A lysine projecting from a beta strand marked the middle of the site on our target, an MpsC domain-containing protein of the Na+-translocating membrane potential-generating system from Clostridiaceae. Acidic residues surrounded this lysine, and a helix and a loop lay beside its strand. The binder was a nanobody of 125 residues. All structures and outcomes here came from computation, and none was tested at the bench.

Target sequence: MLSKERSKILKIVDEVYKYFIEHTHTCHITSTIDFNEAETNIKFKVRLKDKKEMQDVIEHLDKLFSVQRYREVEELYWNLTGDCYTSDETNLVGMMVDDFKIEAEDEVLRLYLVRRR

Starting nanobody: QVQLQESGGGLVQAGGSLRLSCTTSGFDKGLGILSWFRQAPGEEREFVGAIDWFDGTTDYADSVEGRFTISRDNAKNTFYLQMNSLKTEDTAVYYCARSLYYTPGYRSPEAYDVWGQGTQVTVSS

This is the structural model for those sequences.
Amino acid sequence: MLSKERSKILKIVDEVYKYFIEHTHTCHITSTIDFNEAETNIKFKVRLKDKKEMQDVIEHLDKLFSVQRYREVEELYWNLTGDCYTSDETNLVGMMVDDFKIEAEDEVLRLYLVRRR
Amino acid sequence: QVQLQESGGGLVQAGGSLRLSCTTSGFDKGLGILSWFRQAPGEEREFVGAIDWFDGTTDYADSVEGRFTISRDNAKNTFYLQMNSLKTEDTAVYYCARSLYYTPGYRSPEAYDVWGQGTQVTVSS
């Protein structure tokens, strides 16, 4: 049985994978999760061949993750929805992270997410 | 609405110091790369220096390295350009700028999607 925190981390990972699979033509997605005492770092590496697609994804990820995290709102939402997310709820993943970074070079996009306890 | 606002420009004697501020509004995270550029009359915007907000790494143009320092105040979403040992050739309008993502081309103005309105720095001899 996973802790509530680890379940939320898995949901973040799930939503980001769903985003890339549903909204891009990528053939390669990898991720790493580093569970540390004070924070969890989640990193994604995605190959995007088309330069216009790369730019569109960068702008979309910026919008998704720029929303502010409010812990009270996150907790209320988690209690109402739990593990039952739909594709229409992708906008909510940003509310679960404290910071992000986008890195792009050539055909590789990297997304770094930070979630603090 | 992401916005950048410069302040701190003015008139200073050669050899003097000045500190510029750039305050960010409209976003609380994912600030990306924040940079200073400058533009003298009749010239194109010139890279001055940059900071990667995620890890604090800085980079400077050769013409200002050792004299200018970028720093940040995370609590105020503000970053600064400390300009020491100013020369008359440092006279320009100084702009802060933000890029959505990290790229090796961050020294080029084309890498930036948000710009401040500029603040005038004039160094007199």

Numbering runs sequentially along each chain, with no antibody scheme. Mutations are always the binder's, as are all residues not identified as the target's.

In the starting model, K29 of CDR1 hydrogen-bonded to the backbone of target F65, V67, G94 and V97, and the G30 backbone bonded to target D99. In CDR2, D52 formed a salt bridge with the central lysine, target K101, while F54 lay against target F100, K101, Y112 and V114. CDR3 touched the target helix at I58 and D62 and ran along the target strand from I102 to E105.

L100->R/Y101->P/T103->I on the binder sent predicted binding up relative to the start. Leucine had rested on target I58 and D62, whereas arginine offered that acidic D62 a salt bridge, taking over from R98. Proline kept the tyrosine's contacts with target I58 and I102 but lost target A104, and I103 had no stable partner. Elsewhere, D55 paired with target K101, while CDR3 loosened at target A104 and E105. The new charge pair may have helped, but no mutation was isolated. All three were carried forward.

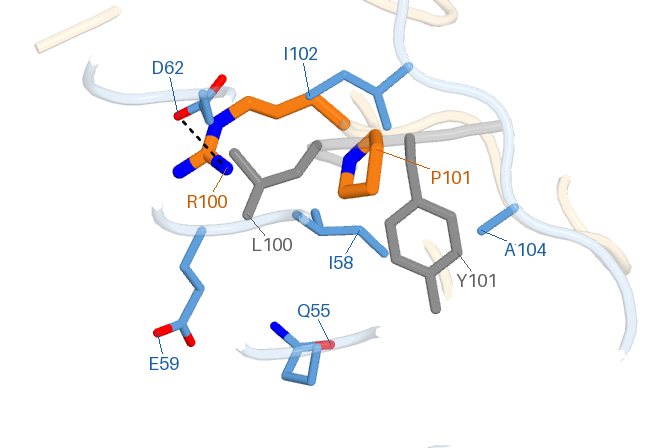
Y101->P and L100->R beside target I58, D62, I102 and A104, with old side chains gray, new ones orange and target residues blue. In every panel, a dashed line is a polar contact in that particular model; only those that persist from model to model count as bonds in the text.

Introduced into the best design so far, G32->F/F54->L/P101->Y produced a large loss in predicted binding. The nanobody could not be placed reliably, so there were no new contacts to read. Tyrosine at 101 had been accommodated in the start, which cast suspicion on the other mutations. Leucine may have covered the patch around target Y112 and V114 less well than the F54 ring, or phenylalanine may have crowded CDR1.

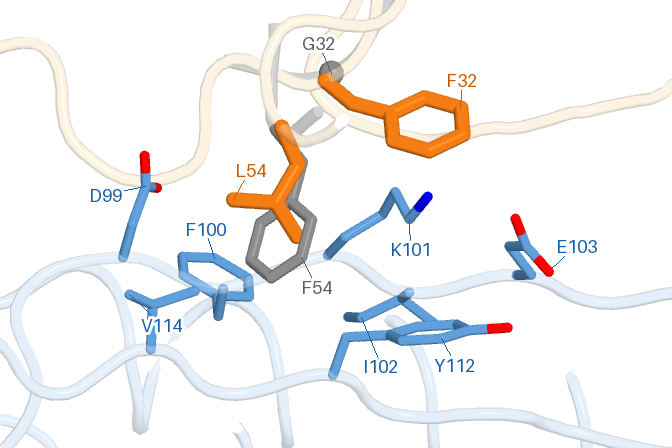
F54->L and G32->F near target F100, K101, Y112 and V114.

With K29->N/R100->Y/P101->Y, binding was expected to be far poorer, and no dependable complex emerged. Asparagine was probably too short to reach the target backbone that K29 had bonded to, and tyrosine could not replace the salt bridge from R100 to target D62. Either loss could have contributed.

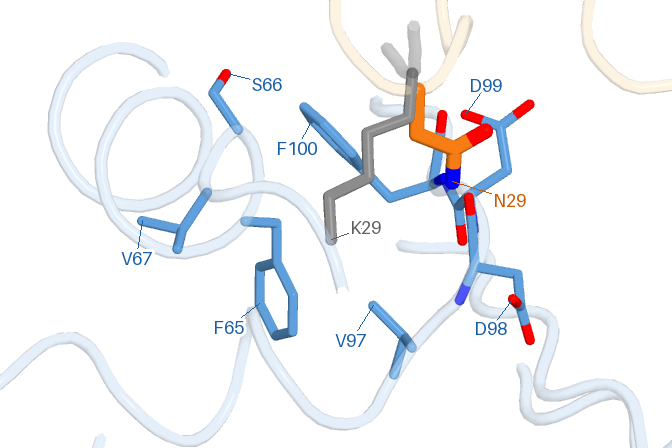
K29->N, laid onto the earlier design's pose, near target F65, V67 and V97.

Modelled affinity following K29->Y/G30->W/P101->L turned out much lower, with the binding geometry unresolved. Large rings replaced both the slender lysine and the glycine whose backbone had bonded to target D99. Glycine lets a loop approach a surface closely, so crowding in CDR1 was plausible, although the effect of leucine at 101 could not be separated.

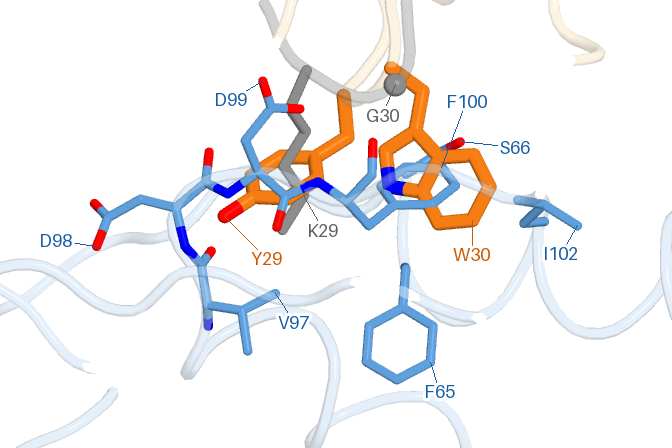
K29->Y and G30->W, superimposed on the earlier pose, with target F65, V97, D99 and F100.

For K29->H/R100->N/I103->V, the prediction was a steep decline from the best design so far. The model settled on no clear arrangement. Histidine is shorter than lysine and mostly uncharged, and asparagine had no charge to offer target D62. These seemed likelier causes than trimming I103, which had lacked a regular contact.

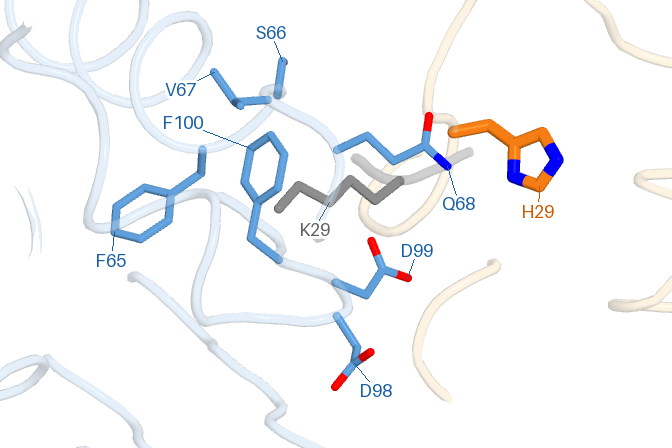
K29->H, placed on the earlier pose, beside target F65, S66, V67 and D99.

D52->L/F54->I/P101->V sent computed binding sharply down and left the nanobody's position uncertain. Leucine removed the charge that had paired with target K101, and isoleucine put a branched side chain where a flat ring had lain. Adding aliphatic residues did not appear to compensate for lost charge and shape, though the valine at 101 could also have played a part.

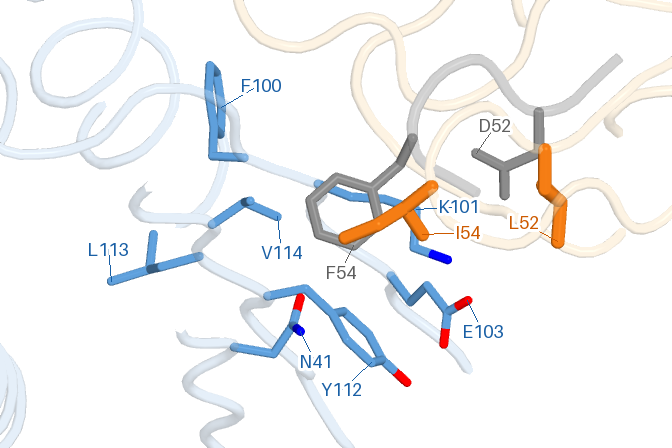
F54->I and D52->L with target F100, K101, Y112 and V114.

Introduced alone, K29->M produced a large loss in predicted binding, and the model no longer gave a trustworthy complex. Methionine is about as long and flexible as lysine, so in principle it could have lain along target D98, D99 and F100. It lacks the ammonium group, however, which donates hydrogen bonds to backbone carbonyls. This single mutation suggested that the pocket around target F65, V67, G94 and V97 needed lysine's charged tip as well as its reach.

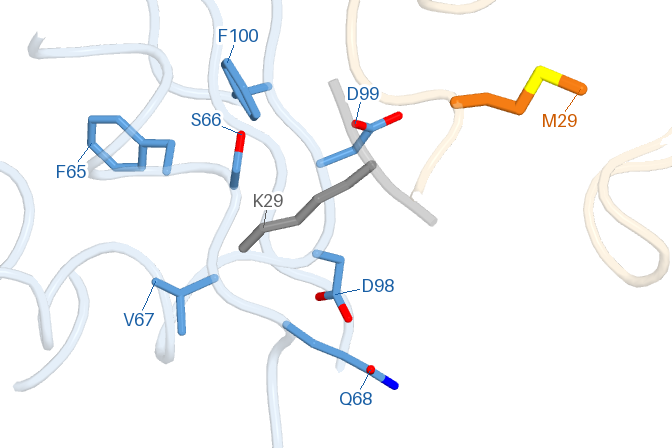
K29->M, overlaid on the earlier pose, among target F65, V67, D98 and F100.

With G30->N/F54->V/Y102->T, binding was expected to be much weaker. No reliable placement was found after this change to all three loops. Asparagine added bulk near target D99, valine shrank the side chain facing target Y112 and V114, and threonine removed the ring that had rested on target E103. The loss could not be assigned among them.

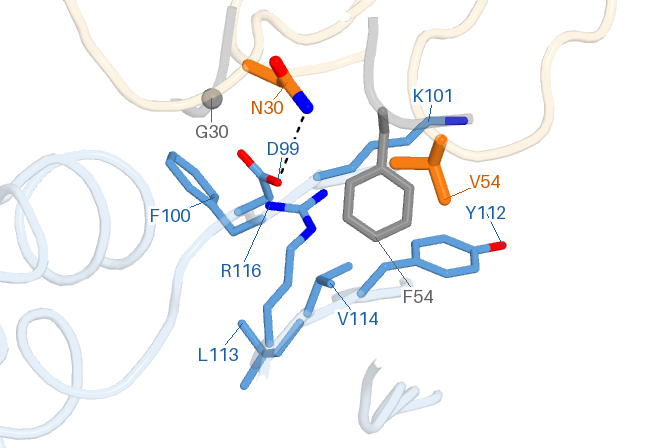
F54->V and G30->N near target D99, K101, Y112 and V114.

Predicted affinity following F54->N/D55->N/Y102->L turned out far lower, again without a well-defined complex. A small polar amide was presumably a poor match for the surface under F54. The variant also gave up the salt bridge from D55 to target K101 and the aromatic ring beside target E103.

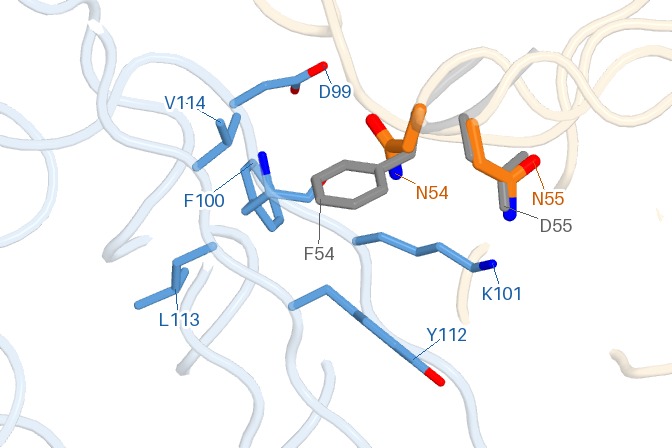
F54->N and D55->N, set on the earlier pose, with target D99, K101, Y112 and V114.

For D28->T/P101->Y/Y102->W, the prediction was an improvement over the best design so far. Tyrosine kept proline's contacts with target I58 and I102, reached target A104 and hydrogen-bonded to target Q55. W102 lay on target E103 as Y102 had, and its backbone now paired with target A104 as well as I102. I103 and P104 settled against target A104 and E105, respectively, although D55 lost its salt bridge. D28 had only grazed target Q68, and T28 made no lasting contact. A better fit of CDR3 along the strand was a reasonable inference, and the three mutations were kept together.

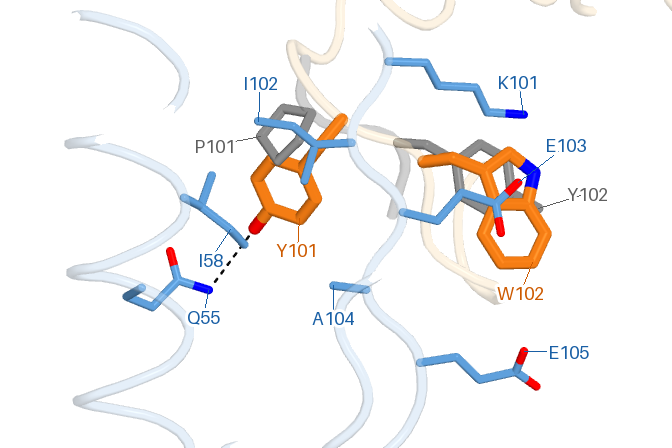
Y102->W and P101->Y beside target Q55, I58, I102, E103 and A104.

T28->S/F54->V/P104->R sent modelled binding far down from this new best, with no credible pose to inspect. Arginine might have seemed a natural partner for target E105, but it replaced a proline already seated there. Valine again removed the F54 ring, a change shared with several earlier losses and thus a likely contributor.

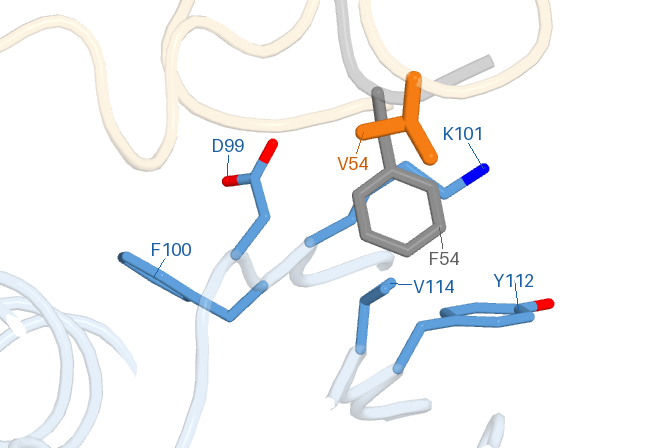
F54->V with target D99, F100, K101, Y112 and V114.

Introduced into the best design so far, G32->N/I103->T/A111->M produced essentially no net change in predicted binding. Where glycine had made no regular contact, N32 touched target K101 and bonded to the backbone of target I102. T103 exchanged packing on target A104 for a hydrogen bond to its backbone, and position 111 stayed out of the interface. D52 and F54 each lost some packing. New hydrogen bonds must repay the cost of displacing water, which may partly explain the flat result. The variant was set aside.

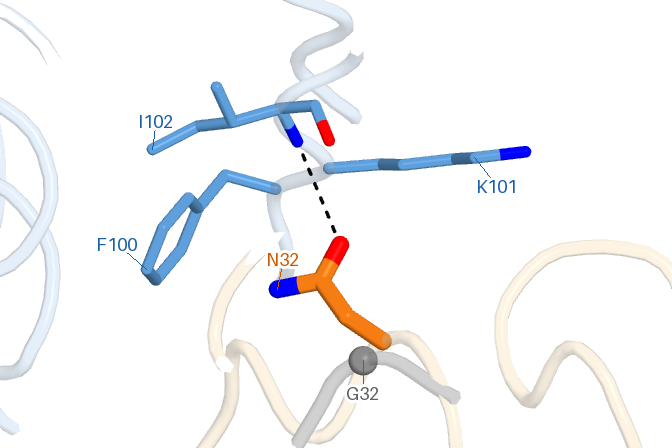
G32->N next to target F100, K101 and I102.

With F54->P/Y101->W/W102->K, binding was expected to be far poorer. The nanobody shifted, and proline retained only target K101 from the broad patch under F54. W101 reached target D62 but lost target Q55 and A104. K102 preserved the backbone pairing and gained a salt bridge with target E103, yet D52 now sat unfavorably close to that same glutamate. The added charge pair apparently could not offset the wider disruption.

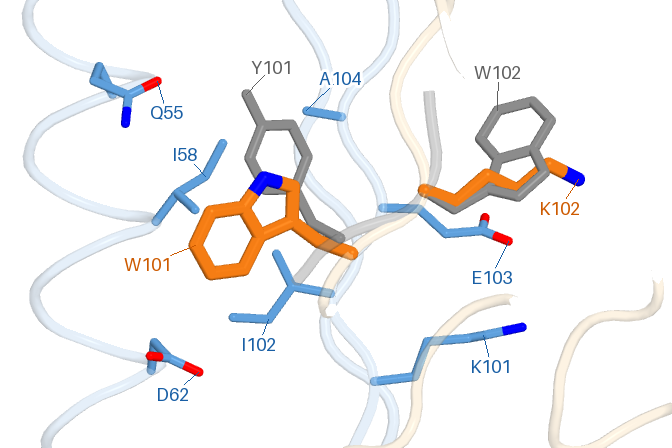
W102->K and Y101->W with target I58, D62, I102 and E103.

Computed affinity following D52->T turned out lower. Aspartate had both leaned on target K101 and formed a salt bridge with it, whereas neutral threonine scarcely reached it. D55 picked up a salt bridge to the lysine, but the result suggested that an acid at 52 was the better-placed partner.

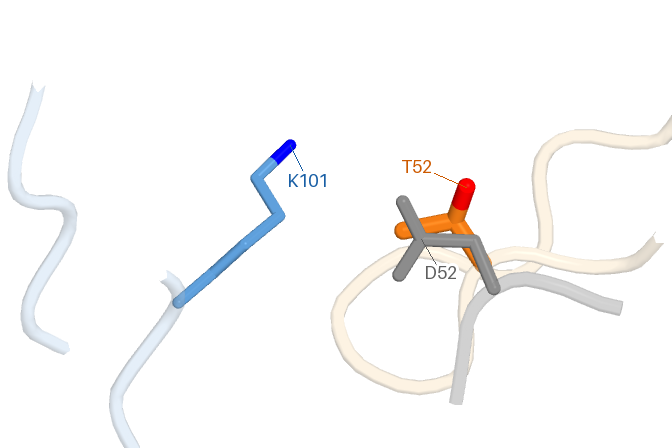
D52->T beside target K101.

For T28->S, the prediction showed no real departure from the best design so far. Serine made a hydrogen bond to the backbone of target S66, where threonine had shown no consistent contact. This bond at the rim seemed to be worth little, and threonine stayed.

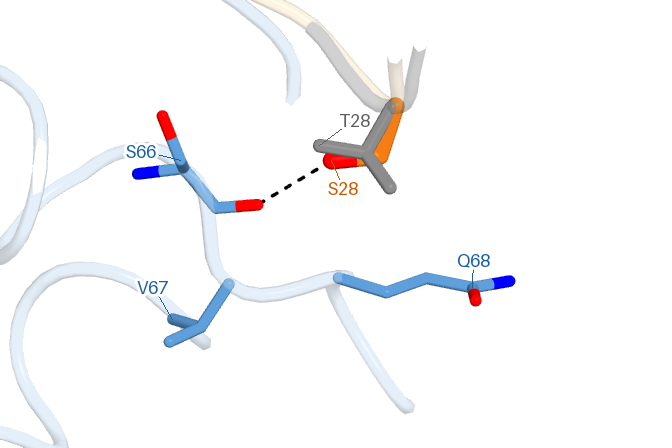
T28->S near target S66, V67 and Q68.

P104->N sent predicted binding down. Asparagine hydrogen-bonded to target E105, against which proline had rested, but W102 lost its backbone bond to target I102 and Y101 lost contact with target A104. Proline restricts the backbone, so it may have held CDR3 in a shape suited to the strand.

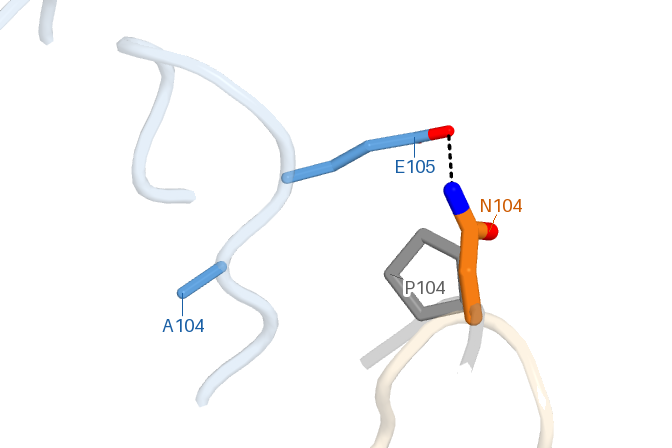
P104->N with target A104 and E105.

Introduced together, W53->L/W102->Y/I103->S produced a large loss in modelled binding. Tyrosine kept the contacts of W102, serine only brushed target A104, and D52 and F54 lost a little packing. These small differences did not explain so large a drop. Neither residue at 53 engaged the target, though tryptophan may have supported CDR2 from within.

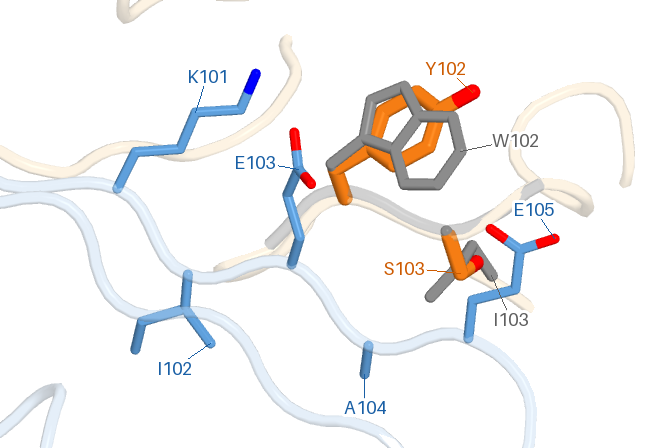
W102->Y and I103->S along target I102, E103 and A104.

With I103->T alone, binding was expected to be better, and the mutation was kept. Threonine made only glancing contact with target A104, where isoleucine had packed. Meanwhile R100 gained contact with target I58, and K29 lost its bond to target F65, so the contacts gave no clear reason for the gain. The same mutation had been neutral alongside G32->N/A111->M, suggesting that those companions had cancelled its benefit.

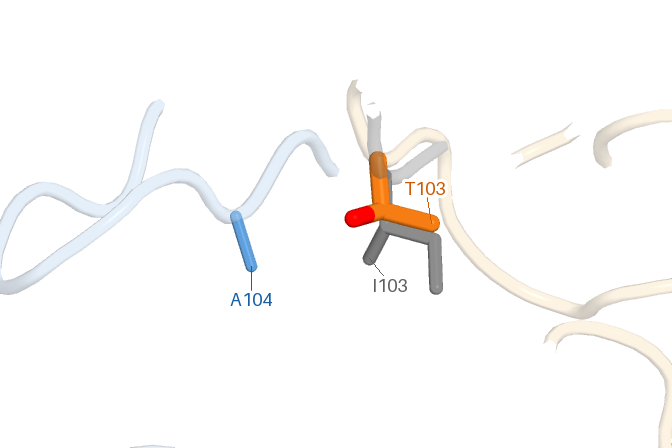
I103->T beside target A104.

That variant was the best overall, with a confidently modelled interface and far better predicted binding than the start. Positions 101 and 103 had returned to their starting residues, leaving D28->T/L100->R/Y102->W as the net change.

Final nanobody: QVQLQESGGGLVQAGGSLRLSCTTSGFTKGLGILSWFRQAPGEEREFVGAIDWFDGTTDYADSVEGRFTISRDNAKNTFYLQMNSLKTEDTAVYYCARSRYWTPGYRSPEAYDVWGQGTQVTVSS

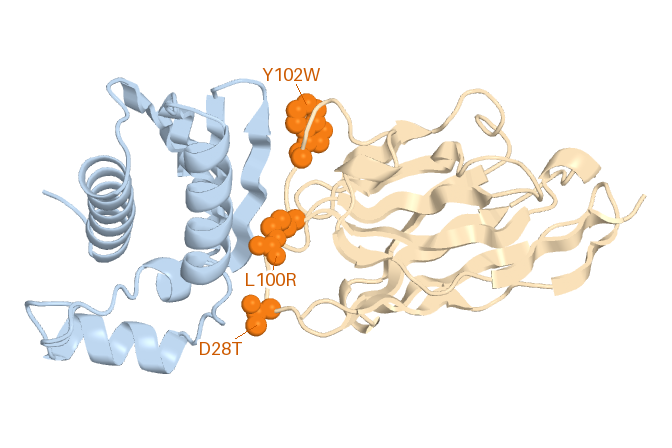
The whole final complex, with the target pale blue, the binder pale orange and side chains that differ from the start as orange spheres.

Taken together, the predictions favored a lysine at 29 bonding to the target backbone around V67, G94 and V97, an aspartate at 52 facing target K101, and a proline at 104 against target E105. Single mutations supported each, most strongly the lysine. They also favored phenylalanine at 54 over target Y112 and V114, and glycine at 30 beside target D99. Every replacement at those two positions fared far worse, though always in company with other mutations.

In CDR3, the preferred combination was arginine at 100 for target D62, tyrosine at 101 between helix and strand, and tryptophan at 102 with its backbone paired to target I102 and A104, although none was tested alone. Threonine was preferred to isoleucine at 103, and position 28 accepted threonine or serine. The predictions argued against removing the charges at 29 and 52, enlarging G30, giving up the ring at 54, or trading backbone pairing along the strand for a new side-chain hydrogen bond.